An arginine on a helix of this bacterial nucleotidyltransferase stood out in the binding site, offering both a charged tip for pairing and a long stem for packing. The design set against it was a helical minibinder of 89 residues.

Target sequence: MQPDQRDAALLWDMVKYSRLIGQITQDVAYAHYLKDRKLQLAVERAVEVVGEAARHVSPAFKEAHPEIPWRGIIAQRNVLAHEYGEINQDRLWMVVTERIPKLLEFLDRLELPPKPTDAET

Starting binder sequence: MIEEIKSLLDEMAALAEDFSDAEKKEIQKKIEEIDKKLAEGDFDDLLKAVFSLFFFIIDNGGDAKELVKLYDRLIKVVKKLQKAESASQ

Structure prediction before any mutation:
């Protein structure tokens, strides 16, 4: 039900970077995205962070939240993070436009504790 | 090109052969949606429908390595068909 402190931090990273992806691609046409290497790199890194955070979320939390497509989020990261730098921008853009918004909807429904680092100043 | 698309869809479904009956029904429903978009010539929605099938299989335990190969071939054929139809205008 409630995530522990470690899972909460990972879930907040997933929220943070999923929101960042939405923000930096808002109102961006695909044709522009294909020509904007700086934006491509930012999206690539943000999606990688989401996948890595998802991989570390505890099995118990994942079992409690099957509405989140954990396998796909983690597998997506593996394909996009190939060591040869071979990133399929068509597939990445489909992830950005078709999957990231839905993931945010699921994450926004979670009752997450406040971010621990922001509360300790 | 249509026959190749349908053959690739069959190969993708074959990777989910040991899925539950409910999951296999959903795969066939998604393939029917793809067939409909293909017949209508709605290539933007066709690409989205192919992507939806691809990730449904991934999400439910399909082998991502083999599925990516099939998906990439399928998208290439769909885009080739789209270009051929655009060139007639």
């Amino acid at each position: 039900m409630q995530p522990d402190q470690r899972d909460a931090a990972l879930l907040w990273d997933m929220v943070k970077y999923s929101r960042l992806i939405g923000q930096i691609t808002q109102d961006v046409a695909y044709a522009h995205y294909l020509k904007d290497r700086k934006l491509q790199l930012a999206v690539e890194r943000a999606v990688e962070v989401v996948g890595e955070a998802a991989r570390h979320v505890s099995p118990a939390f994942k079992e409690a939240h099957p509405e989140i497509p954990w396998r796909g989020i983690i597998a997506q990261r593996n394909v996009l993070a190939h060591e040869y730098g071979e990133i399929n921008q068509d597939r990445l853009w489909m992830v950005v436009t078709e999957r990231i918004p839905k993931l945010l909807e699921f994450l926004d429904r979670l009752e997450l504790p406040p971010k621990p680092t922001d509360a300790e100043t | 090109m249509i026959e190749e698309i349908k053959s690739l869809l069959d190969e993708m479904a074959a990777l989910a052969e040991d899925f539950s009956d409910a999951e296999k029904k959903e795969i066939q429903k998604k393939i029917e949606e793809i067939d409909k978009k293909l017949a209508e010539g709605d290539f933007d929605d066709l690409l989205k429908a192919v992507f939806s099938l691809f990730f449904f299989i991934i999400d439910n335990g399909g082998d991502a390595k083999e599925l990516v190969k099939l998906y990439d071939r399928l998208i290439k054929v769909v885009k080739k068909l789209q270009k051929a139809e655009s060139a007639s205008q």

All structures and outcomes here came from prediction, and none was measured.

The starting binder met the target with its third and fourth helices. On helix 3, K48 lay against target E98, F51 and F55 covered a patch around target V95 and R99, and D59 paired with that same R99. On helix 4, V68 touched target V79, and K79 paired with target D90. Binder Y71 and D72 shared the prominent arginine, target R91, through packing and a salt bridge respectively. Every swap was made in the binder, on the best design so far, called the template.

The first variant combined D59→N on helix 3 with A64→E on helix 4. Besides its salt bridge to target R99, D59 had hydrogen-bonded to the backbone of target G72, while A64 had no steady contact. The predicted interaction with the target benefited, and both swaps entered the template. N59 gave up the salt bridge but settled against target P69 and G72 and hydrogen-bonded to the backbone of R71 and G72. E64 reached target A75, and binder F55 traded target V95 for P69. A neutral amide may have suited this stretch of backbone better than a carboxylate, though neither swap was tested alone.

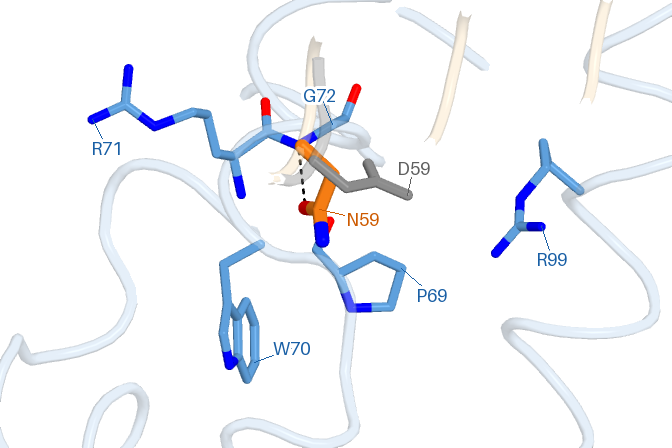
D59→N, with the old side chain in gray, the new one in orange, and target P69, W70, R71, G72 and R99 in blue. In every panel, a dashed line is a polar contact in that particular model; the description keeps to bonds found in a majority of the models.

L47→T and F55→P both fell on helix 3, where L47 had grazed target M94 and F55 had rested on target P69, G72 and R99. With these swaps present, the binder's hold was predicted to loosen sharply, and the template stayed as it was. No reliable pose emerged. Proline probably both removed the aromatic packing and disturbed the helix.

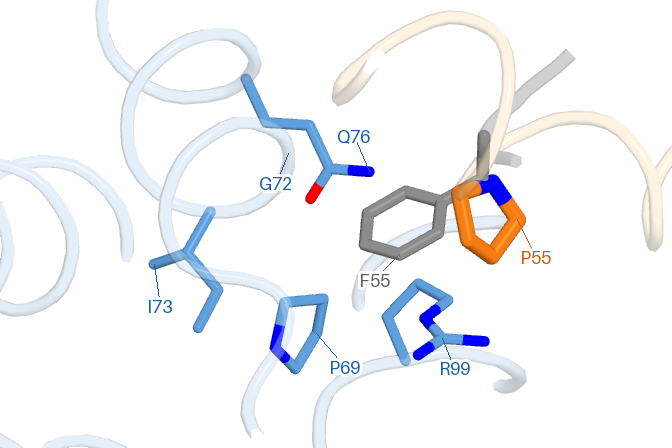
F55→P, overlaid on the template's pose, near target P69, G72 and R99.

The next variant carried F51→Y and E64→K. F51 had nestled among target M94, V95, E98 and R99, and E64 had touched target A75. Compared with the template, the pair was predicted to reduce affinity greatly and was dropped. The binder could not be placed with confidence. A hydroxyl may have been hard to accommodate in the snug spot around F51, but the charge reversal could also have contributed.

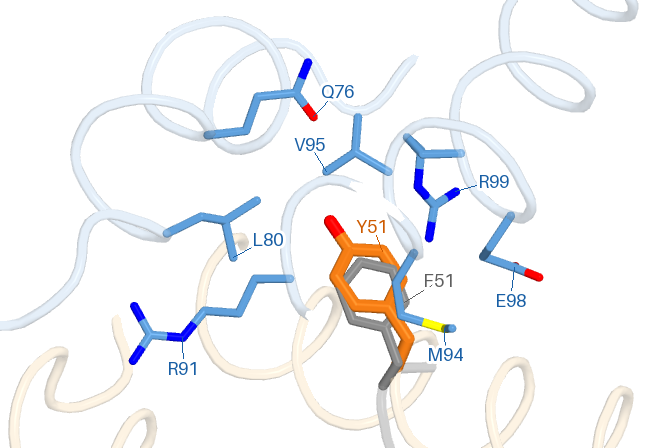
F51→Y among target M94, V95, E98 and R99.

N59→Y came with K79→R, changing the amide on the backbone of target R71 and G72 and the lysine paired with target D90. This variant was modelled as a far weaker binder than the template and was set aside. Its position on the target was uncertain, so no new contacts could be read. A tyrosine ring was plausibly too bulky to sit where the amide had.

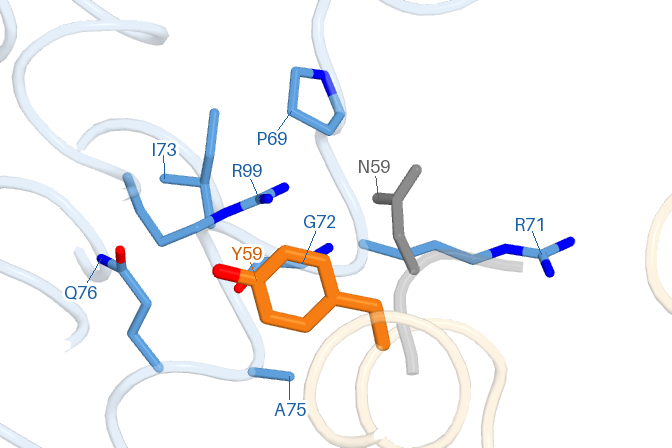
N59→Y beside target P69, R71, G72 and R99.

F51→W and K79→Y replaced the ring lying on target M94 and V95 and the partner of target D90. The variant was predicted to bind far worse and was not kept. It had no dependable pose. Tryptophan may have overfilled the space, and tyrosine could not have supplied the positive charge for a salt bridge.

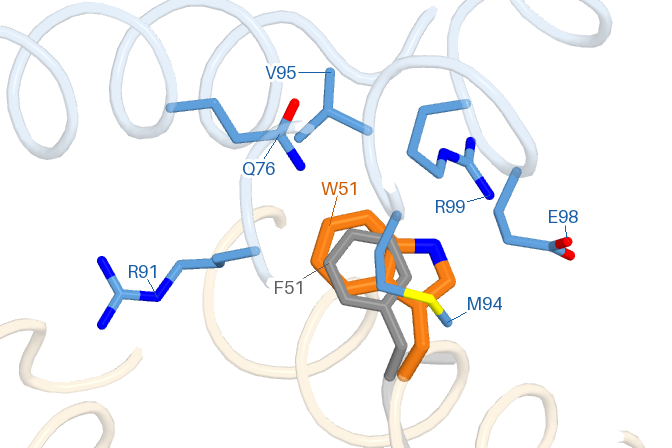
F51→W, overlaid on the template's pose, with target M94, V95, E98 and R99.

E66→K and V68→F were both on helix 4. E66 had made no steady contact, and V68 had touched only target V79. The computed interaction benefited greatly, and this variant became the template. F68 spread across target A75, Q76, V79 and R91, while K66 stayed out of the interface. Binder D72 also gained packing against target N88, and binder K79 a hydrogen bond to target Y30. The ring most likely covered surface that valine could not reach, although a charge effect from K66 could not be excluded.

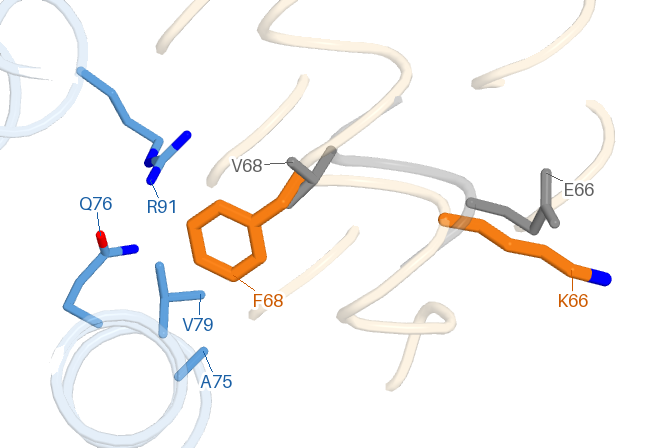
V68→F and E66→K, with target A75, Q76, V79 and R91.

G61→K was paired with K79→R. G61, in the loop between the contact helices, had brushed target R71, and K79 had engaged target Y30 and D90. With both in place, the binder's hold was expected to loosen markedly, so neither was retained. K61 still only brushed R71. R79 kept the salt bridge but leaned on Y30 without the hydrogen bond. Binder E64 and F68 lost target A75, and binder F54 lost its packing on target R91. Losing the flexible glycine or enlarging the cation may have shifted the helices.

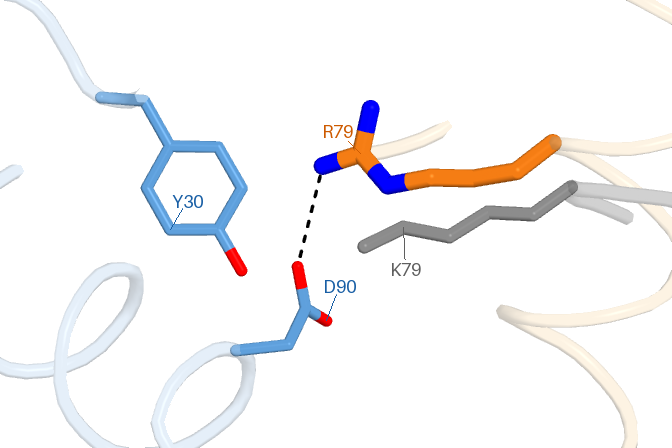
K79→R beside target Y30 and D90.

K48→S and K79→L replaced one lysine that had lain along target E98 and another that had bonded to target Y30 and D90. Relative to the template, they were predicted to cut affinity severely and were discarded. No trustworthy pose was found. Each removed a positive charge beside a target acid, which probably spoiled the electrostatic match.

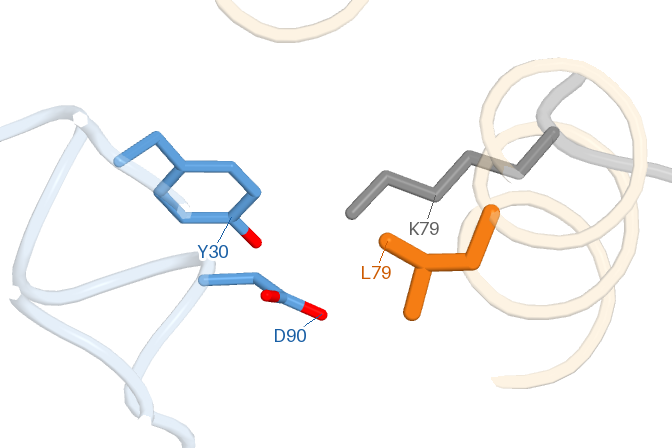
K79→L with target Y30 and D90.

F51→Y appeared again, now with I58→E on helix 3. F51 had occupied the patch at target M94, V95, E98 and R99, and I58 had contacted target A75. The result was a much weaker binder in the prediction, with no settled pose, and the template stood. Both swaps put polar groups where nonpolar side chains had packed. The repeat cast suspicion on tyrosine without isolating it.

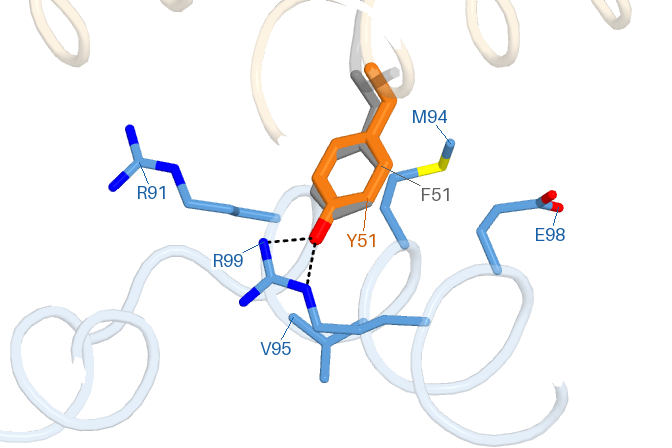
F51→Y near target R91, M94, V95, E98 and R99.

F55→E and F68→H changed the ring on target P69, G72 and R99 and the ring on target A75, Q76, V79 and R91. The variant bound far worse in the model and was not carried forward. E55 formed a salt bridge with R99 but lost the ring's packing, and H68 no longer reached Q76. Binder N59 also stopped packing against target G72, and binder E64 lost a hydrogen bond to target N78. The new charge pair apparently could not repay the loss of nonpolar contact.

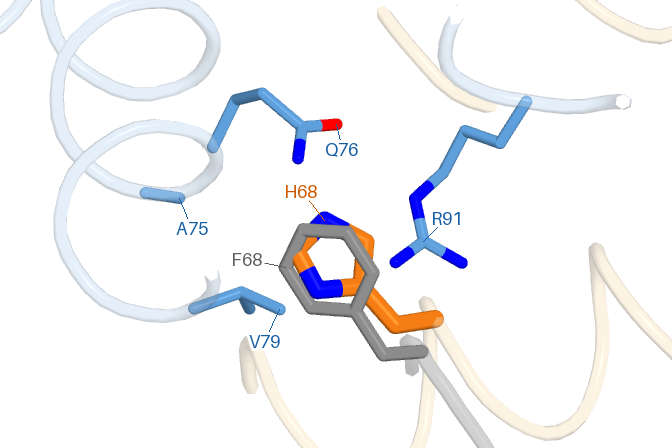
F68→H against target A75, Q76, V79 and R91.

L47→K came with E85→Y on helix 4. L47 had only skimmed target M94, and E85 had no steady contact. The predicted interaction benefited, and both swaps joined the template. K47 still just skimmed M94, and Y85 found no steady partner. Binder K79 gained packing against target D90 while losing its hydrogen bond to target Y30. These small changes in contact did not explain the gain.

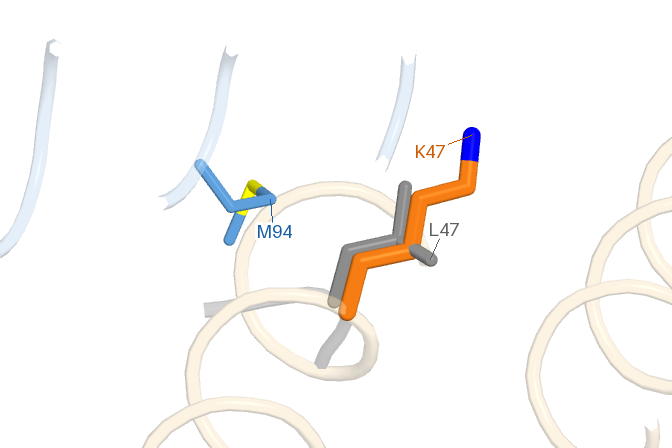
L47→K beside target M94.

I27→V on helix 2 accompanied F68→I. I27 had lain outside the interface, whereas F68 had spanned target A75, Q76, V79 and R91. Given these swaps, the modelled hold loosened considerably, and the template was kept. V27 made no steady contact, I68 reached only target V79, and binder K79 lost its packing on target D90. Like the original valine, isoleucine seemed too short to cover the patch.

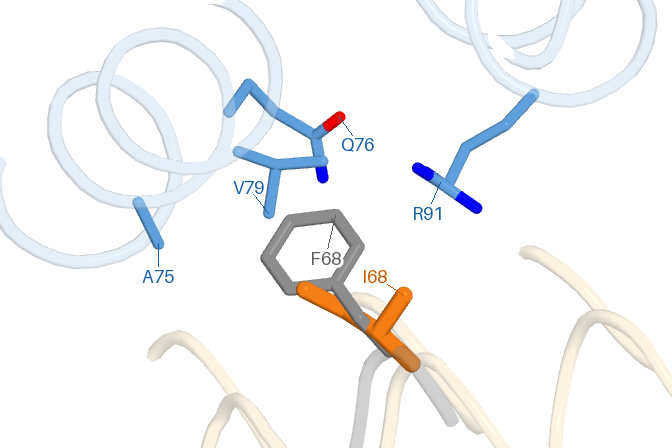
F68→I with target A75, Q76, V79 and R91.

F54→E on helix 3 was tried with F68→L. F54 had lightly touched target Q76 and R91, bordering the patch under F68. This variant was predicted to be a far weaker binder than the template and was left behind. L68 kept target V79 and R91 but missed A75 and Q76. E54 formed a salt bridge to R91 as binder D72 lost its own, suggesting that the acids competed for the arginine. Binder K79 again lost its packing on target D90.

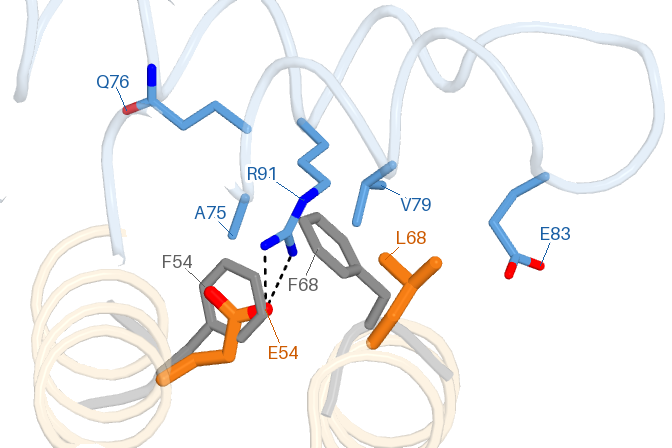
F68→L and F54→E, with target A75, Q76, V79, E83 and R91.

I58→F and F68→M moved an aromatic ring from helix 4 to helix 3. In this template I58 had only grazed target R71, G72 and A75, while F68 had covered target A75, Q76, V79 and R91. The variant was computed to bind far worse and was not adopted. F58 lay on target G72, A75 and V79, and M68 kept only R91. Binder E64 exchanged target A75 for a salt bridge with target R71, D72 lost its hydrogen bond to target N88, and K79 its packing on target D90. The relocated ring apparently could not stand in for F68.

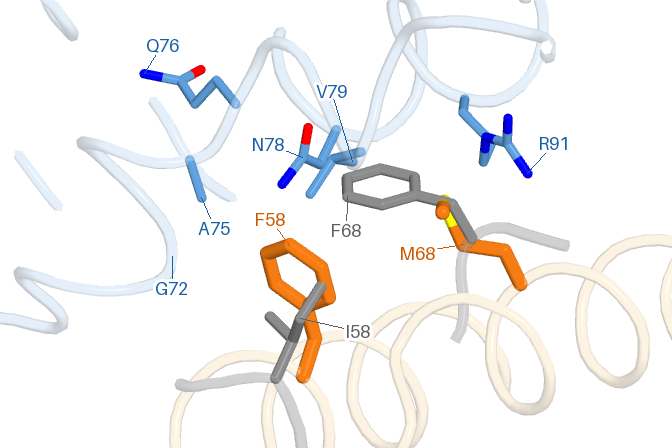
F68→M and I58→F, with target G72, A75, Q76, V79 and R91.

G61→E in the loop and I75→V on helix 4 altered residues in glancing contact with target R71 and D90, respectively. The predicted interaction suffered badly, and both were dropped. With no credible pose, contacts offered no explanation. Since both replacements of G61 belonged to variants that fared poorly, the loop may have depended on glycine's backbone freedom.

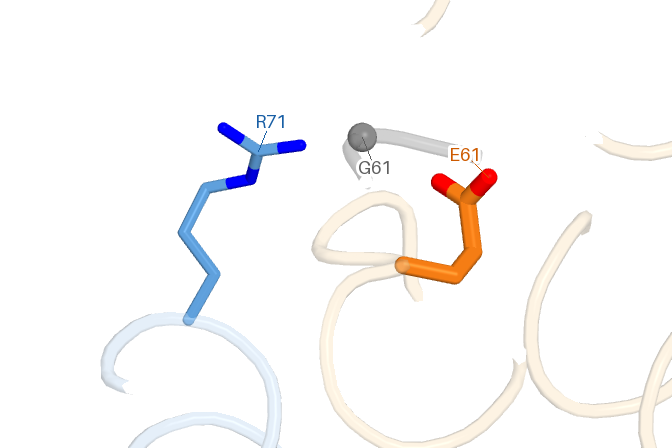
G61→E near target R71.

K48→R and F51→Q changed neighbours on helix 3. Both had rested on target M94 and E98, and F51 on V95 and R99 as well. With this pair present, the hold was predicted to loosen drastically, and the template was unchanged. The binder's placement was unresolved. Arginine preserved the charge, so exchanging a nonpolar ring for a polar amide seemed the likelier cause.

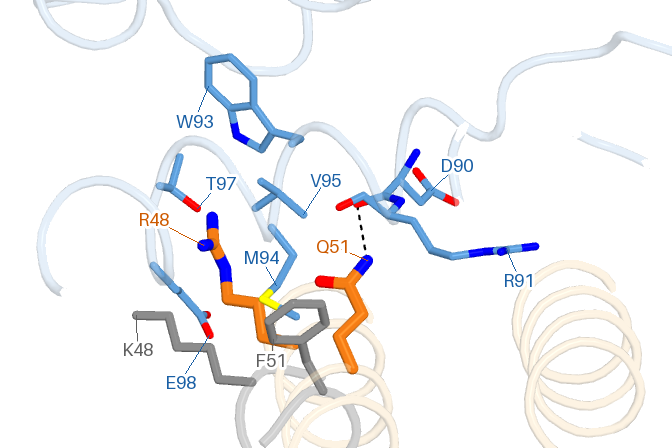
F51→Q and K48→R, with target R91, M94, V95 and E98.

The best design overall carried L47→K, D59→N, A64→E, E66→K, V68→F and E85→Y. It was predicted to bind far better than the starting binder, and its interface was modelled with confidence.

Final binder sequence: MIEEIKSLLDEMAALAEDFSDAEKKEIQKKIEEIDKKLAEGDFDDLKKAVFSLFFFIINNGGDEKKLFKLYDRLIKVVKKLQKAYSASQ

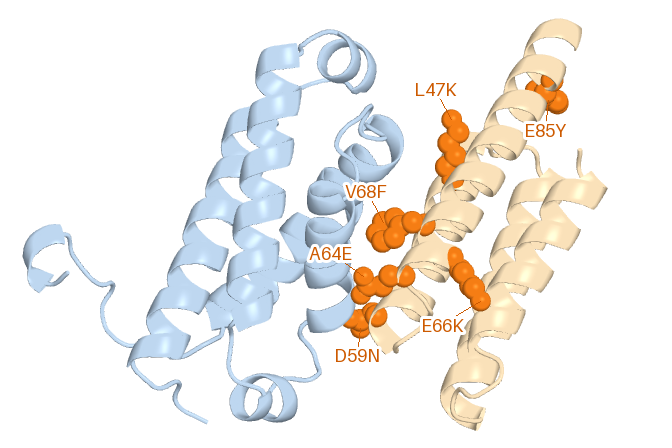
The whole final complex, with the target in pale blue, the binder in pale orange and the side chains that differ from the start as orange spheres.

Taken together, the predictions favored an interface built on phenylalanines: binder F51 on target M94, V95, E98 and R99, binder F55 on target P69, G72 and R99, and binder F68 across target A75, Q76, V79 and R91. Around these they favored an amide at binder position 59 for the backbone of target R71 and G72, a glutamate at 64 by target A75 and N78, and lysines at 48 and 79 facing target E98 and D90. Binder Y71 and D72 held target R91, and D72 also bonded to target N88 while sitting close to the like charge of target E83. Neither binder residue was ever varied.

The predictions disfavored variants with smaller or more polar side chains at binder position 68, any tested replacement of F51, F55, G61 or K79, a bulky ring at 59, or an acid at 54 or 58. Because every swap came with a partner, these preferences were firmest where several variants agreed, at binder positions 51, 68 and 79.